# A minibinder against a glucosamine inositolphosphorylceramide transferase 1 N-terminal domain-containing protein from Alphaproteobacteria

Target sequence: MTKVDLPKDPWSISIYTGESPLSLSPHPDIAHPALGRAQVNDVPASFIADPFFLHHGNAWHLFFEILNHDRGLGEIGYASSPDVLHWTYQGVVLREAFHLSYPLVFEHAGEIYMVPETLGAGAVRLYRAEPFPMHWVHVADLLSGTLADPTPFHFSGRWWMFGCDTPHTHDHLSLFHADHLFGPWHPHPANPIVARDNRRARPAGRVVSINGVLHRFAQDCGQRYGGAVRAFAISQLTADTYREQECPNNPVLSAAGAGWNGKGMHHVDAQQQSSSRWIAVVDGICHA

Starting binder: MTPKEKLKAYYERSGKFVPSFYGRPSIFLELDDDDDDEDALLAAFQPLLAKVGLGVMAYGNYFVIYLKDPNDPDLKAKLESLLAS

This is the structural model for those sequences.
Amino acid sequence: MTKVDLPKDPWSISIYTGESPLSLSPHPDIAHPALGRAQVNDVPASFIADPFFLHHGNAWHLFFEILNHDRGLGEIGYASSPDVLHWTYQGVVLREAFHLSYPLVFEHAGEIYMVPETLGAGAVRLYRAEPFPMHWVHVADLLSGTLADPTPFHFSGRWWMFGCDTPHTHDHLSLFHADHLFGPWHPHPANPIVARDNRRARPAGRVVSINGVLHRFAQDCGQRYGGAVRAFAISQLTADTYREQECPNNPVLSAAGAGWNGKGMHHVDAQQQSSSRWIAVVDGICHA
Amino acid sequence: MTPKEKLKAYYERSGKFVPSFYGRPSIFLELDDDDDDEDALLAAFQPLLAKVGLGVMAYGNYFVIYLKDPNDPDLKAKLESLLAS
Repeated sequence: MTKVDLPKDPWSISIYTGESPLSLSPHPDIAHPALGRAQVNDVPASFIADPFFLHHGNAWHLFFEILNHDRGLGEIGYASSPDVLHWTYQGVVLREAFHLSYPLVFEHAGEIYMVPETLGAGAVRLYRAEPFPMHWVHVADLLSGTLADPTPFHFSGRWWMFGCDTPHTHDHLSLFHADHLFGPWHPHPANPIVARDNRRARPAGRVVSINGVLHRFAQDCGQRYGGAVRAFAISQLTADTYREQECPNNPVLSAAGAGWNGKGMHHVDAQQQSSSRWIAVVDGICHA
Repeated sequence: MTPKEKLKAYYERSGKFVPSFYGRPSIFLELDDDDDDEDALLAAFQPLLAKVGLGVMAYGNYFVIYLKDPNDPDLKAKLESLLAS
């Protein structure tokens, strides 16, 4: 791969752990970051970001945005690990004629799906692994329109999806629901969930359940893009009503002031390993 | 440097055209000057660009300049006219 002049201060990916996804800290056994653009060896990467992972078949599978410097567009890269500490980059696994990011992967009904950000398609696309983890097929359009960081989840027998309707200003959040993953999908009557507030609108990772309470994560773009992550507890979610409360310890992730995440952090995908242990993939932008 | 002079310097150093980023024609400018206050520059650039129908956002390690009206064909011309004045 021919080296080109790449931008300074890339985003990188690392592993955090804690007793809760609301109180994460750097994994003690990692020389952070766990993965950076230097490991990307098939395309010239400006940065890597927006990590999602899942455990499947005795391995951890990490999917992430690679901003391809030559194309100016995001592509989805893949790395695997037996232990979350040692990662092997395996290549770009999804590329389109438009920007991709936010590769949220999930299992459903014996299949593995991805819902990336696909704004350039004019639709929220659903991809299915055929086969997992390297080959992905566009199988449906879930919604028409432009929705940044689409975040589907299943709860109480129904599918839900958050997304930011304002990809350039990061300040409007909508919610959608469906009886089935493939739809039809419908806007929630409480929309907009967030209006004109770029500190709590743009999604920053998978919705999680903490002791039976759903939590969503949002990028805090108030001082700068990519500055921090905030969490919100969802106290009511039905087809007709939505209520949330800001968590007391926000931001749950923020800039370290120096090093690999010195300028900011904007993403978390957390998975519960036991009743008292969570592990998460996060990203950060360095401050050289 | 004035904000306009700084924007011109970024454009000349690293301006890259992307035909359809977030559904809009865009120009990427690299964020690679360690001495700059990037948040202050973004805030200063927004009103300048708005005068010619352009927006700006931060994305990754870039400033991204975009057409507010995605059907307007003149992104580069609008930016260069602003910078020349």

All structures and outcomes here were predicted rather than measured, and real binding may differ.

## The third strand and the loop beside target His99

The first mutant combined A58P and Y59F, after which the binder showed a large loss in predicted affinity and could not be placed reliably. Binder Tyr59 had rested against target Phe47, His99 and Tyr225 and hydrogen-bonded to Glu65 and His99, while its neighbour Ala58 only grazed Tyr225. Phenylalanine lacks the hydroxyl for those bonds, and proline tends to disrupt a strand, so either substitution could have been responsible.

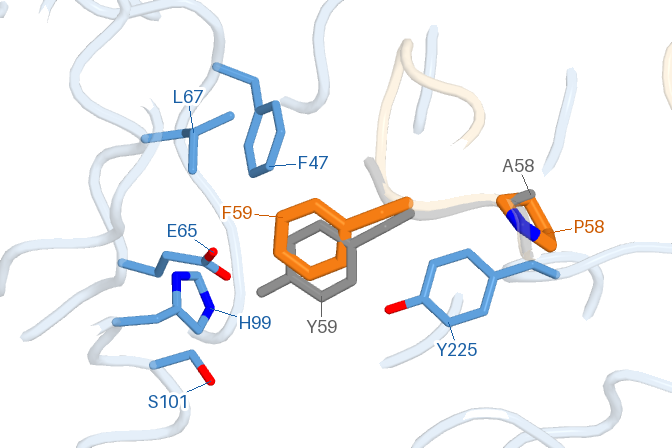
A58P and Y59F laid onto the parent's pose near target Phe47, Glu65, His99 and Tyr225, with old side chains gray, new ones orange and target residues blue. Throughout, dashed lines are the polar contacts of just the one model drawn; some don't hold up in repeat predictions, and the text doesn't count them.

In terms of predicted binding, F21K was a long step backward from the parent sequence. Binder Phe21 had packed from a loop against target His99, and the lysine mutant had no dependable pose. A flexible, charged chain was probably a poor replacement for a flat ring against the imidazole.

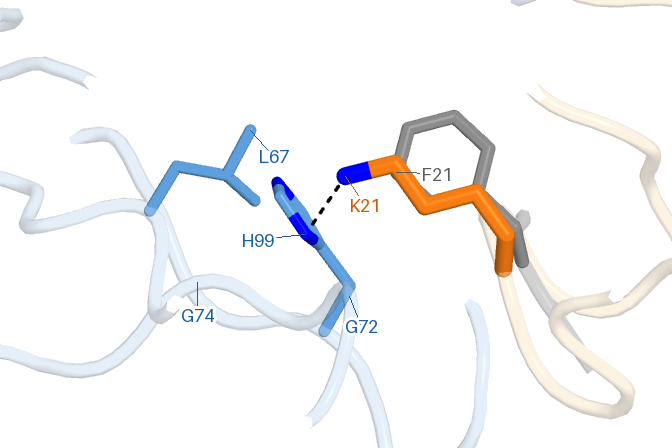
F21K with target Leu67, Gly72 and His99.

## The second helix and the loop before it

E38F was flagged for a large loss in computed affinity. Glu38, on the binder's second helix, had formed salt bridges with target Arg224 and Lys263. Phenylalanine offered that basic patch no countercharge, which may explain why no convincing complex emerged.

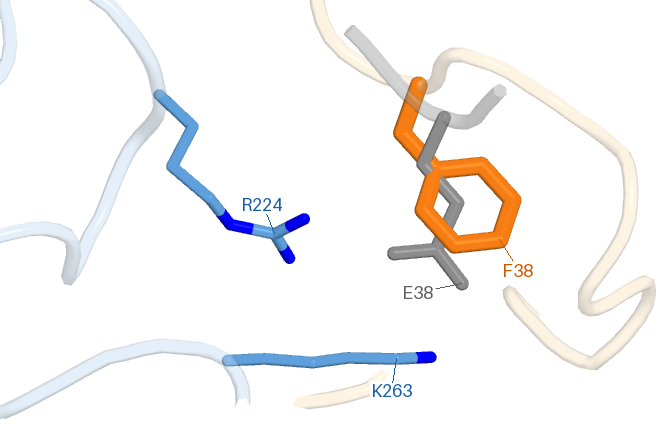
E38F with target Arg224 and Lys263.

After L31K, predicted affinity fell far below that of the parent sequence, and the pose became uncertain. Binder Leu31 had only brushed target Lys8 from its loop. Repulsion between the lysines was possible, but so slight a contact did not really explain the result.

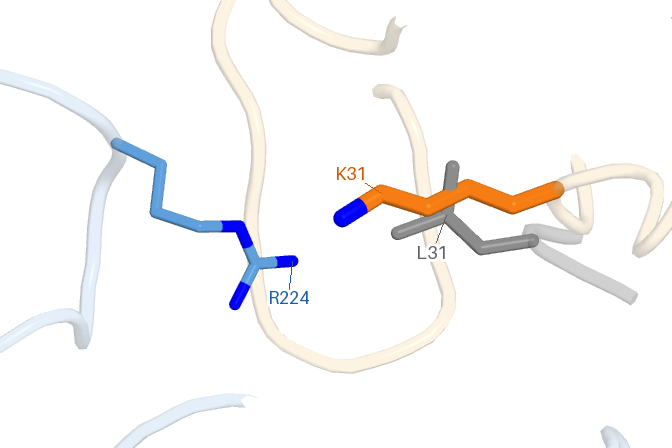
L31K with target Arg224.

## Around target Glu117, Phe98 and Lys263

For modelled binding, Y22R was an improvement, and this mutant became the parent sequence. In the binder's loop, Tyr22 had packed against target His99, Glu117, Leu119, Pro167 and His168, with hydrogen bonds to Glu117 and Arg202. Arginine kept the packing with His99, Leu119 and Pro167, formed a salt bridge with Glu117 and hydrogen-bonded to the Pro167 backbone. These gains apparently outweighed the like charge of nearby target Arg202 and some losses elsewhere, including binder Met57 against target His168.

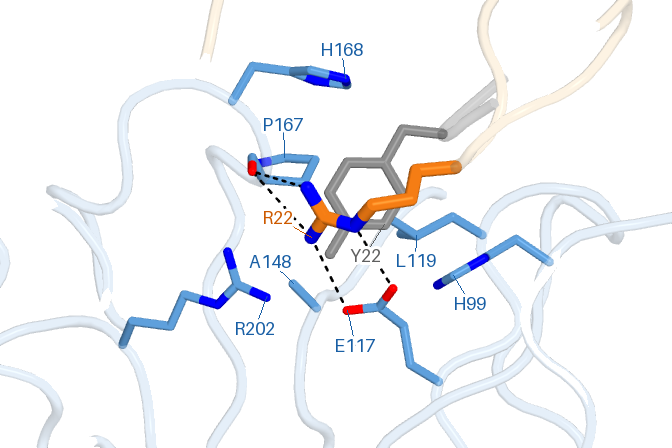
Y22R with target His99, Glu117, Leu119, Pro167 and Arg202.

The prediction for S20K pointed to a large affinity loss. Binder Ser20, in the same loop, had lain just within reach of target Leu73, Phe98, His99 and Gly120. The mutant had no reliable pose, perhaps because the loop, as it sat in this parent, could not accommodate a longer side chain.

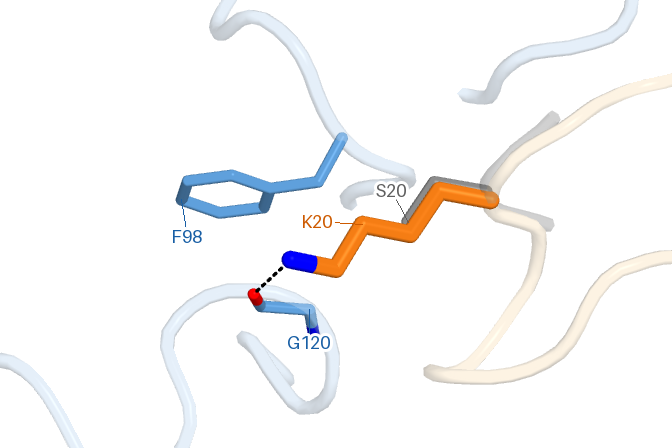
S20K with target Phe98 and Gly120.

With E38R, the binder showed a steep drop in expected affinity and no settled placement. In this parent, binder Glu38 had paired with target Lys263. Reversing the charge presumably turned attraction into repulsion, consistent with the earlier cost of replacing the acid with phenylalanine.

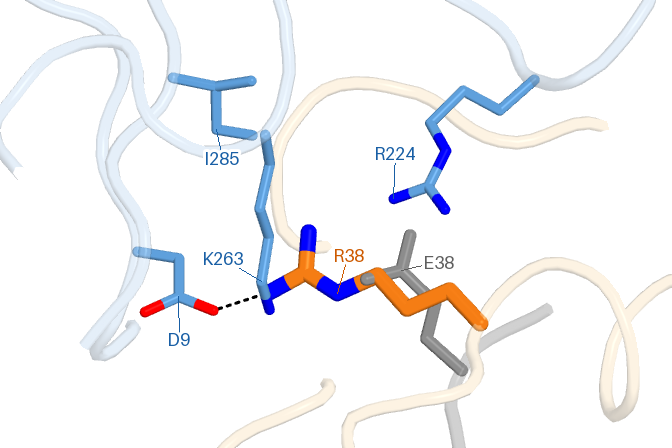
E38R with target Asp9, Arg224, Lys263 and Ile285.

In predicted binding, S20K with R22M was a step backward from the parent sequence. Binder Lys20 packed against target Phe98 and Gly120 and hydrogen-bonded to the Gly120 backbone. Binder Met22 still lay against target His99, Leu119 and Pro167, but gave up the Glu117 salt bridge and the bond to the Pro167 backbone. The loss could not simply be blamed on methionine, however, since this pair fared less badly than S20K alone.

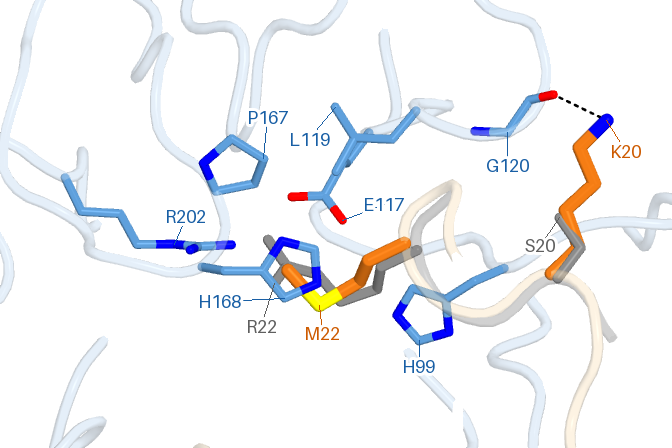
S20K and R22M with target His99, Glu117, Leu119, Gly120 and Pro167.

S20K with L31I was flagged for a large predicted loss, with no trustworthy pose. Both binder positions had been marginal, Ser20 near target Phe98 and Leu31 now skimming target Pro7. The result resembled S20K alone, so it said little about isoleucine except that it provided no rescue.

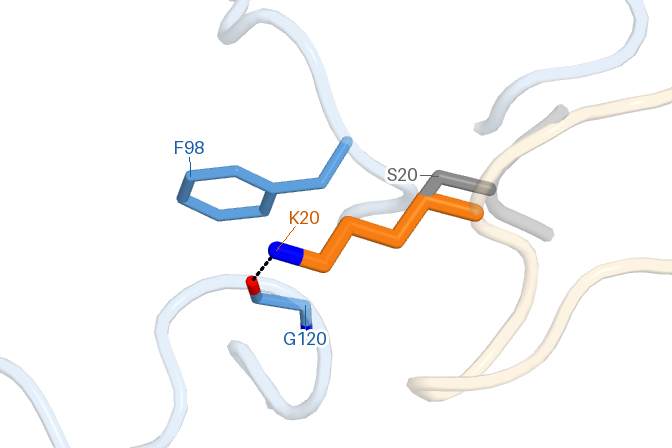
S20K, from the mutant also carrying L31I, with target Phe98 and Gly120.

## The strands facing target His69 to Gly72

After E30A, predicted affinity was about level with the parent sequence, which was retained. Glu30, on the binder's second strand, had leaned against target His69, whereas alanine made no persistent contact. That packing seemed to contribute little.

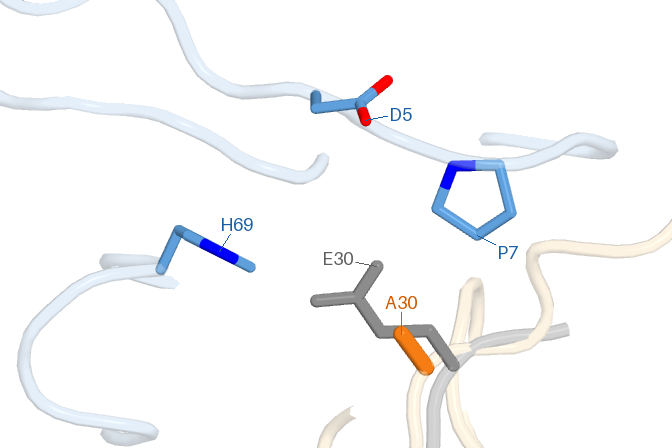
E30A with target Asp5, Pro7 and His69.

For computed binding, K16I was a major setback. Lys16, on the binder's first strand, had hydrogen-bonded to the backbone of target His69 and Asp70. An isoleucine side chain has no donor to offer backbone carbonyls, a plausible reason why the complex became ill-defined.

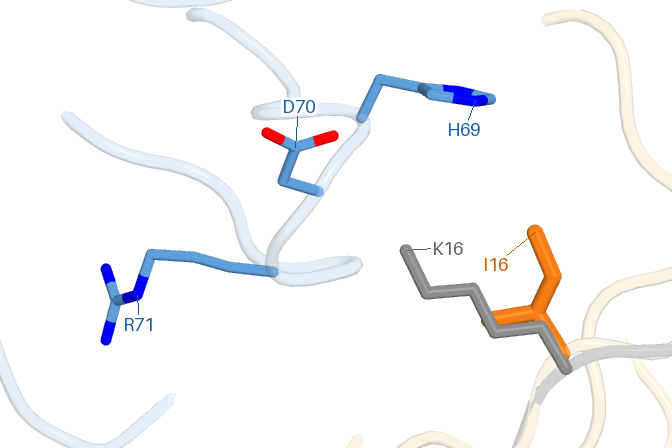
K16I laid onto the parent's pose near target His69, Asp70 and Arg71.

The prediction for F28L pointed to an affinity gain, and the substitution was carried forward. On the binder's second strand, leucine packed against target Gly72 as phenylalanine had, so the contact changes lay elsewhere. Binder Ser20 now packed against target Phe98 and made a backbone-to-backbone hydrogen bond with His99, and binder Phe21 reached target Gly72. Meanwhile, binder Lys16 and Tyr62 lost their bonds to target His69, and binder Tyr59 left target Leu67. The smaller side chain may have let the binder's loop settle closer to the target.

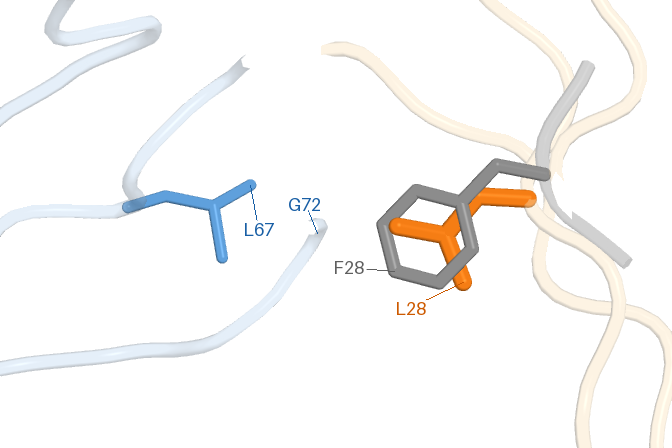
F28L with target Leu67 and Gly72.

## Near target Gly120 and Tyr225

After S20K with A58L, the binder showed a gain in predicted affinity, and both entered the parent sequence. Binder Lys20 kept serine's contacts with target Phe98 and His99 and added a hydrogen bond to the Gly120 backbone. Leu58, on the binder's third strand, only grazed target Arg224 and Tyr225. Farther off, binder Leu31 and the Asp35 backbone engaged target Lys8, while binder Phe21 left target Gly72.

Neither substitution was tested alone in this background. Lys20 had previously appeared only in losing mutants, so it may have depended on the loop contacts that came with F28L, on Leu58, or on both.

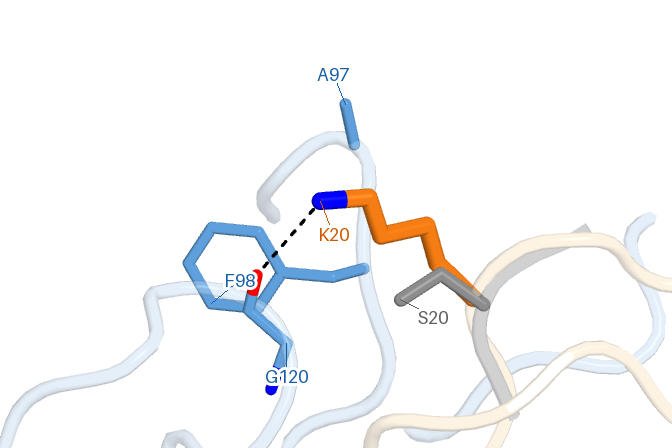
S20K, from the mutant also carrying A58L, with target Ala97, Phe98 and Gly120.

## Contacts with target His168, Pro7 and Gly72

In terms of modelled binding, K16H with Y66K fell far behind the parent sequence and gave no credible pose. Binder Lys16 had bonded to the backbone of target Asp70, and Tyr66, on the binder's fourth strand, had packed against target His168. Histidine may have been too short for the former role and lysine lacked a ring for the latter, but their effects could not be separated.

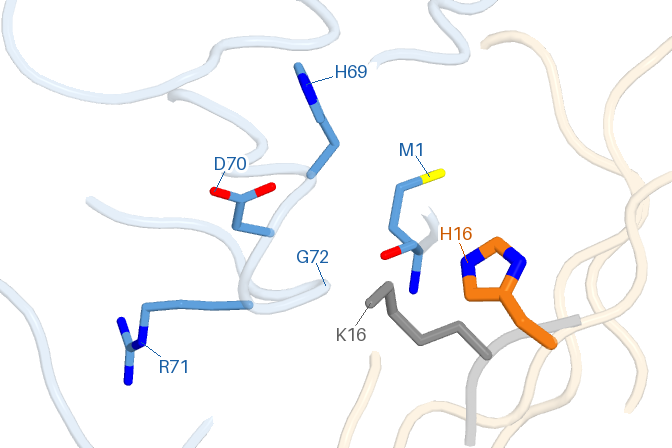
K16H, from the mutant also carrying Y66K, with target His69, Asp70, Arg71 and Gly72.

E38R with N61R was flagged for a severe loss in predicted affinity, with the binder's position unresolved. Binder Glu38 had bridged to target Arg224 and Lys263 despite the nearby acid Asp9. Binder Asn61, in a loop, had packed against target Pro7 and hydrogen-bonded to the backbone of Pro7, Lys8 and Ser46. Arginine might have fitted that niche poorly, but E38R had already been very costly alone, so the effect of N61R remained unknown.

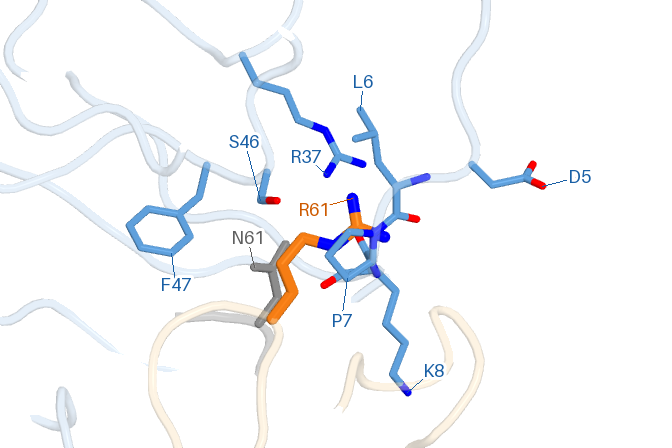
N61R, from the mutant also carrying E38R, laid onto the parent's pose near target Pro7, Lys8 and Ser46.

After L28V, expected affinity dropped sharply relative to the parent sequence, and no clear pose remained. Both leucine and phenylalanine at binder position 28 had reached target Gly72. Glycine has no side chain to meet a partner halfway, and the shorter, β-branched valine probably could not span the gap.

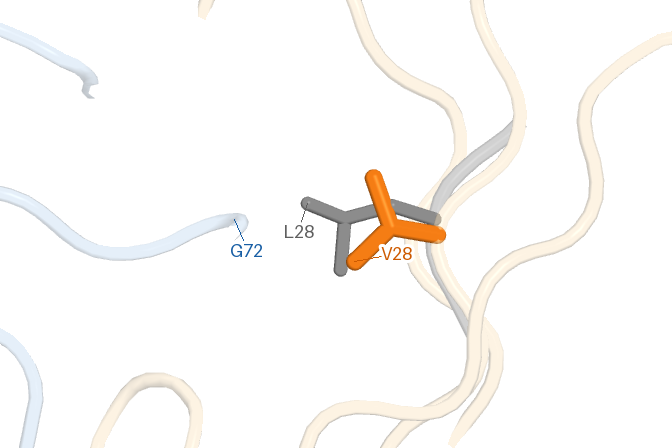
L28V with target Gly72.

## The interface as a whole

The best design carried S20K, Y22R, F28L and A58L, had a confidently modelled interface, and was predicted to bind far better than the starting binder.

Final sequence: MTPKEKLKAYYERSGKFVPKFRGRPSILLELDDDDDDEDALLAAFQPLLAKVGLGVMLYGNYFVIYLKDPNDPDLKAKLESLLAS

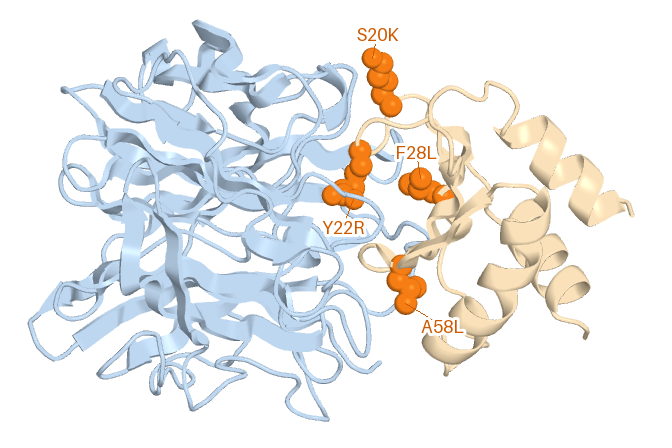
The final complex, with the target pale blue, the binder pale orange and the side chains changed by S20K, Y22R, F28L and A58L as orange spheres.

The predictions favored a binder that set aromatic rings against target His99, through Phe21 and probably Tyr59, although the tyrosine was only changed alongside a proline substitution. At binder position 22 they preferred arginine to tyrosine, apparently because it could pack against target Leu119 and Pro167 while pairing with Glu117. Position 28 did best with leucine against target Gly72, intermediate in size between phenylalanine and valine. Lys20 and Leu58 were favored as a pair in the binder that already had Leu28.

Among the polar contacts, the predictions favored lysine at binder position 16 for the backbone around target Asp70, and an acid at position 38 for target Arg224 and Lys263. Binder Asn61 and Tyr66 seemed prudent to keep, though neither was tested alone, whereas Glu30 appeared dispensable. The substitutions to avoid were those that put lysine at binder position 21 or 31, removed or reversed the charge at 38, replaced the lysine at 16, or shortened position 28 to valine.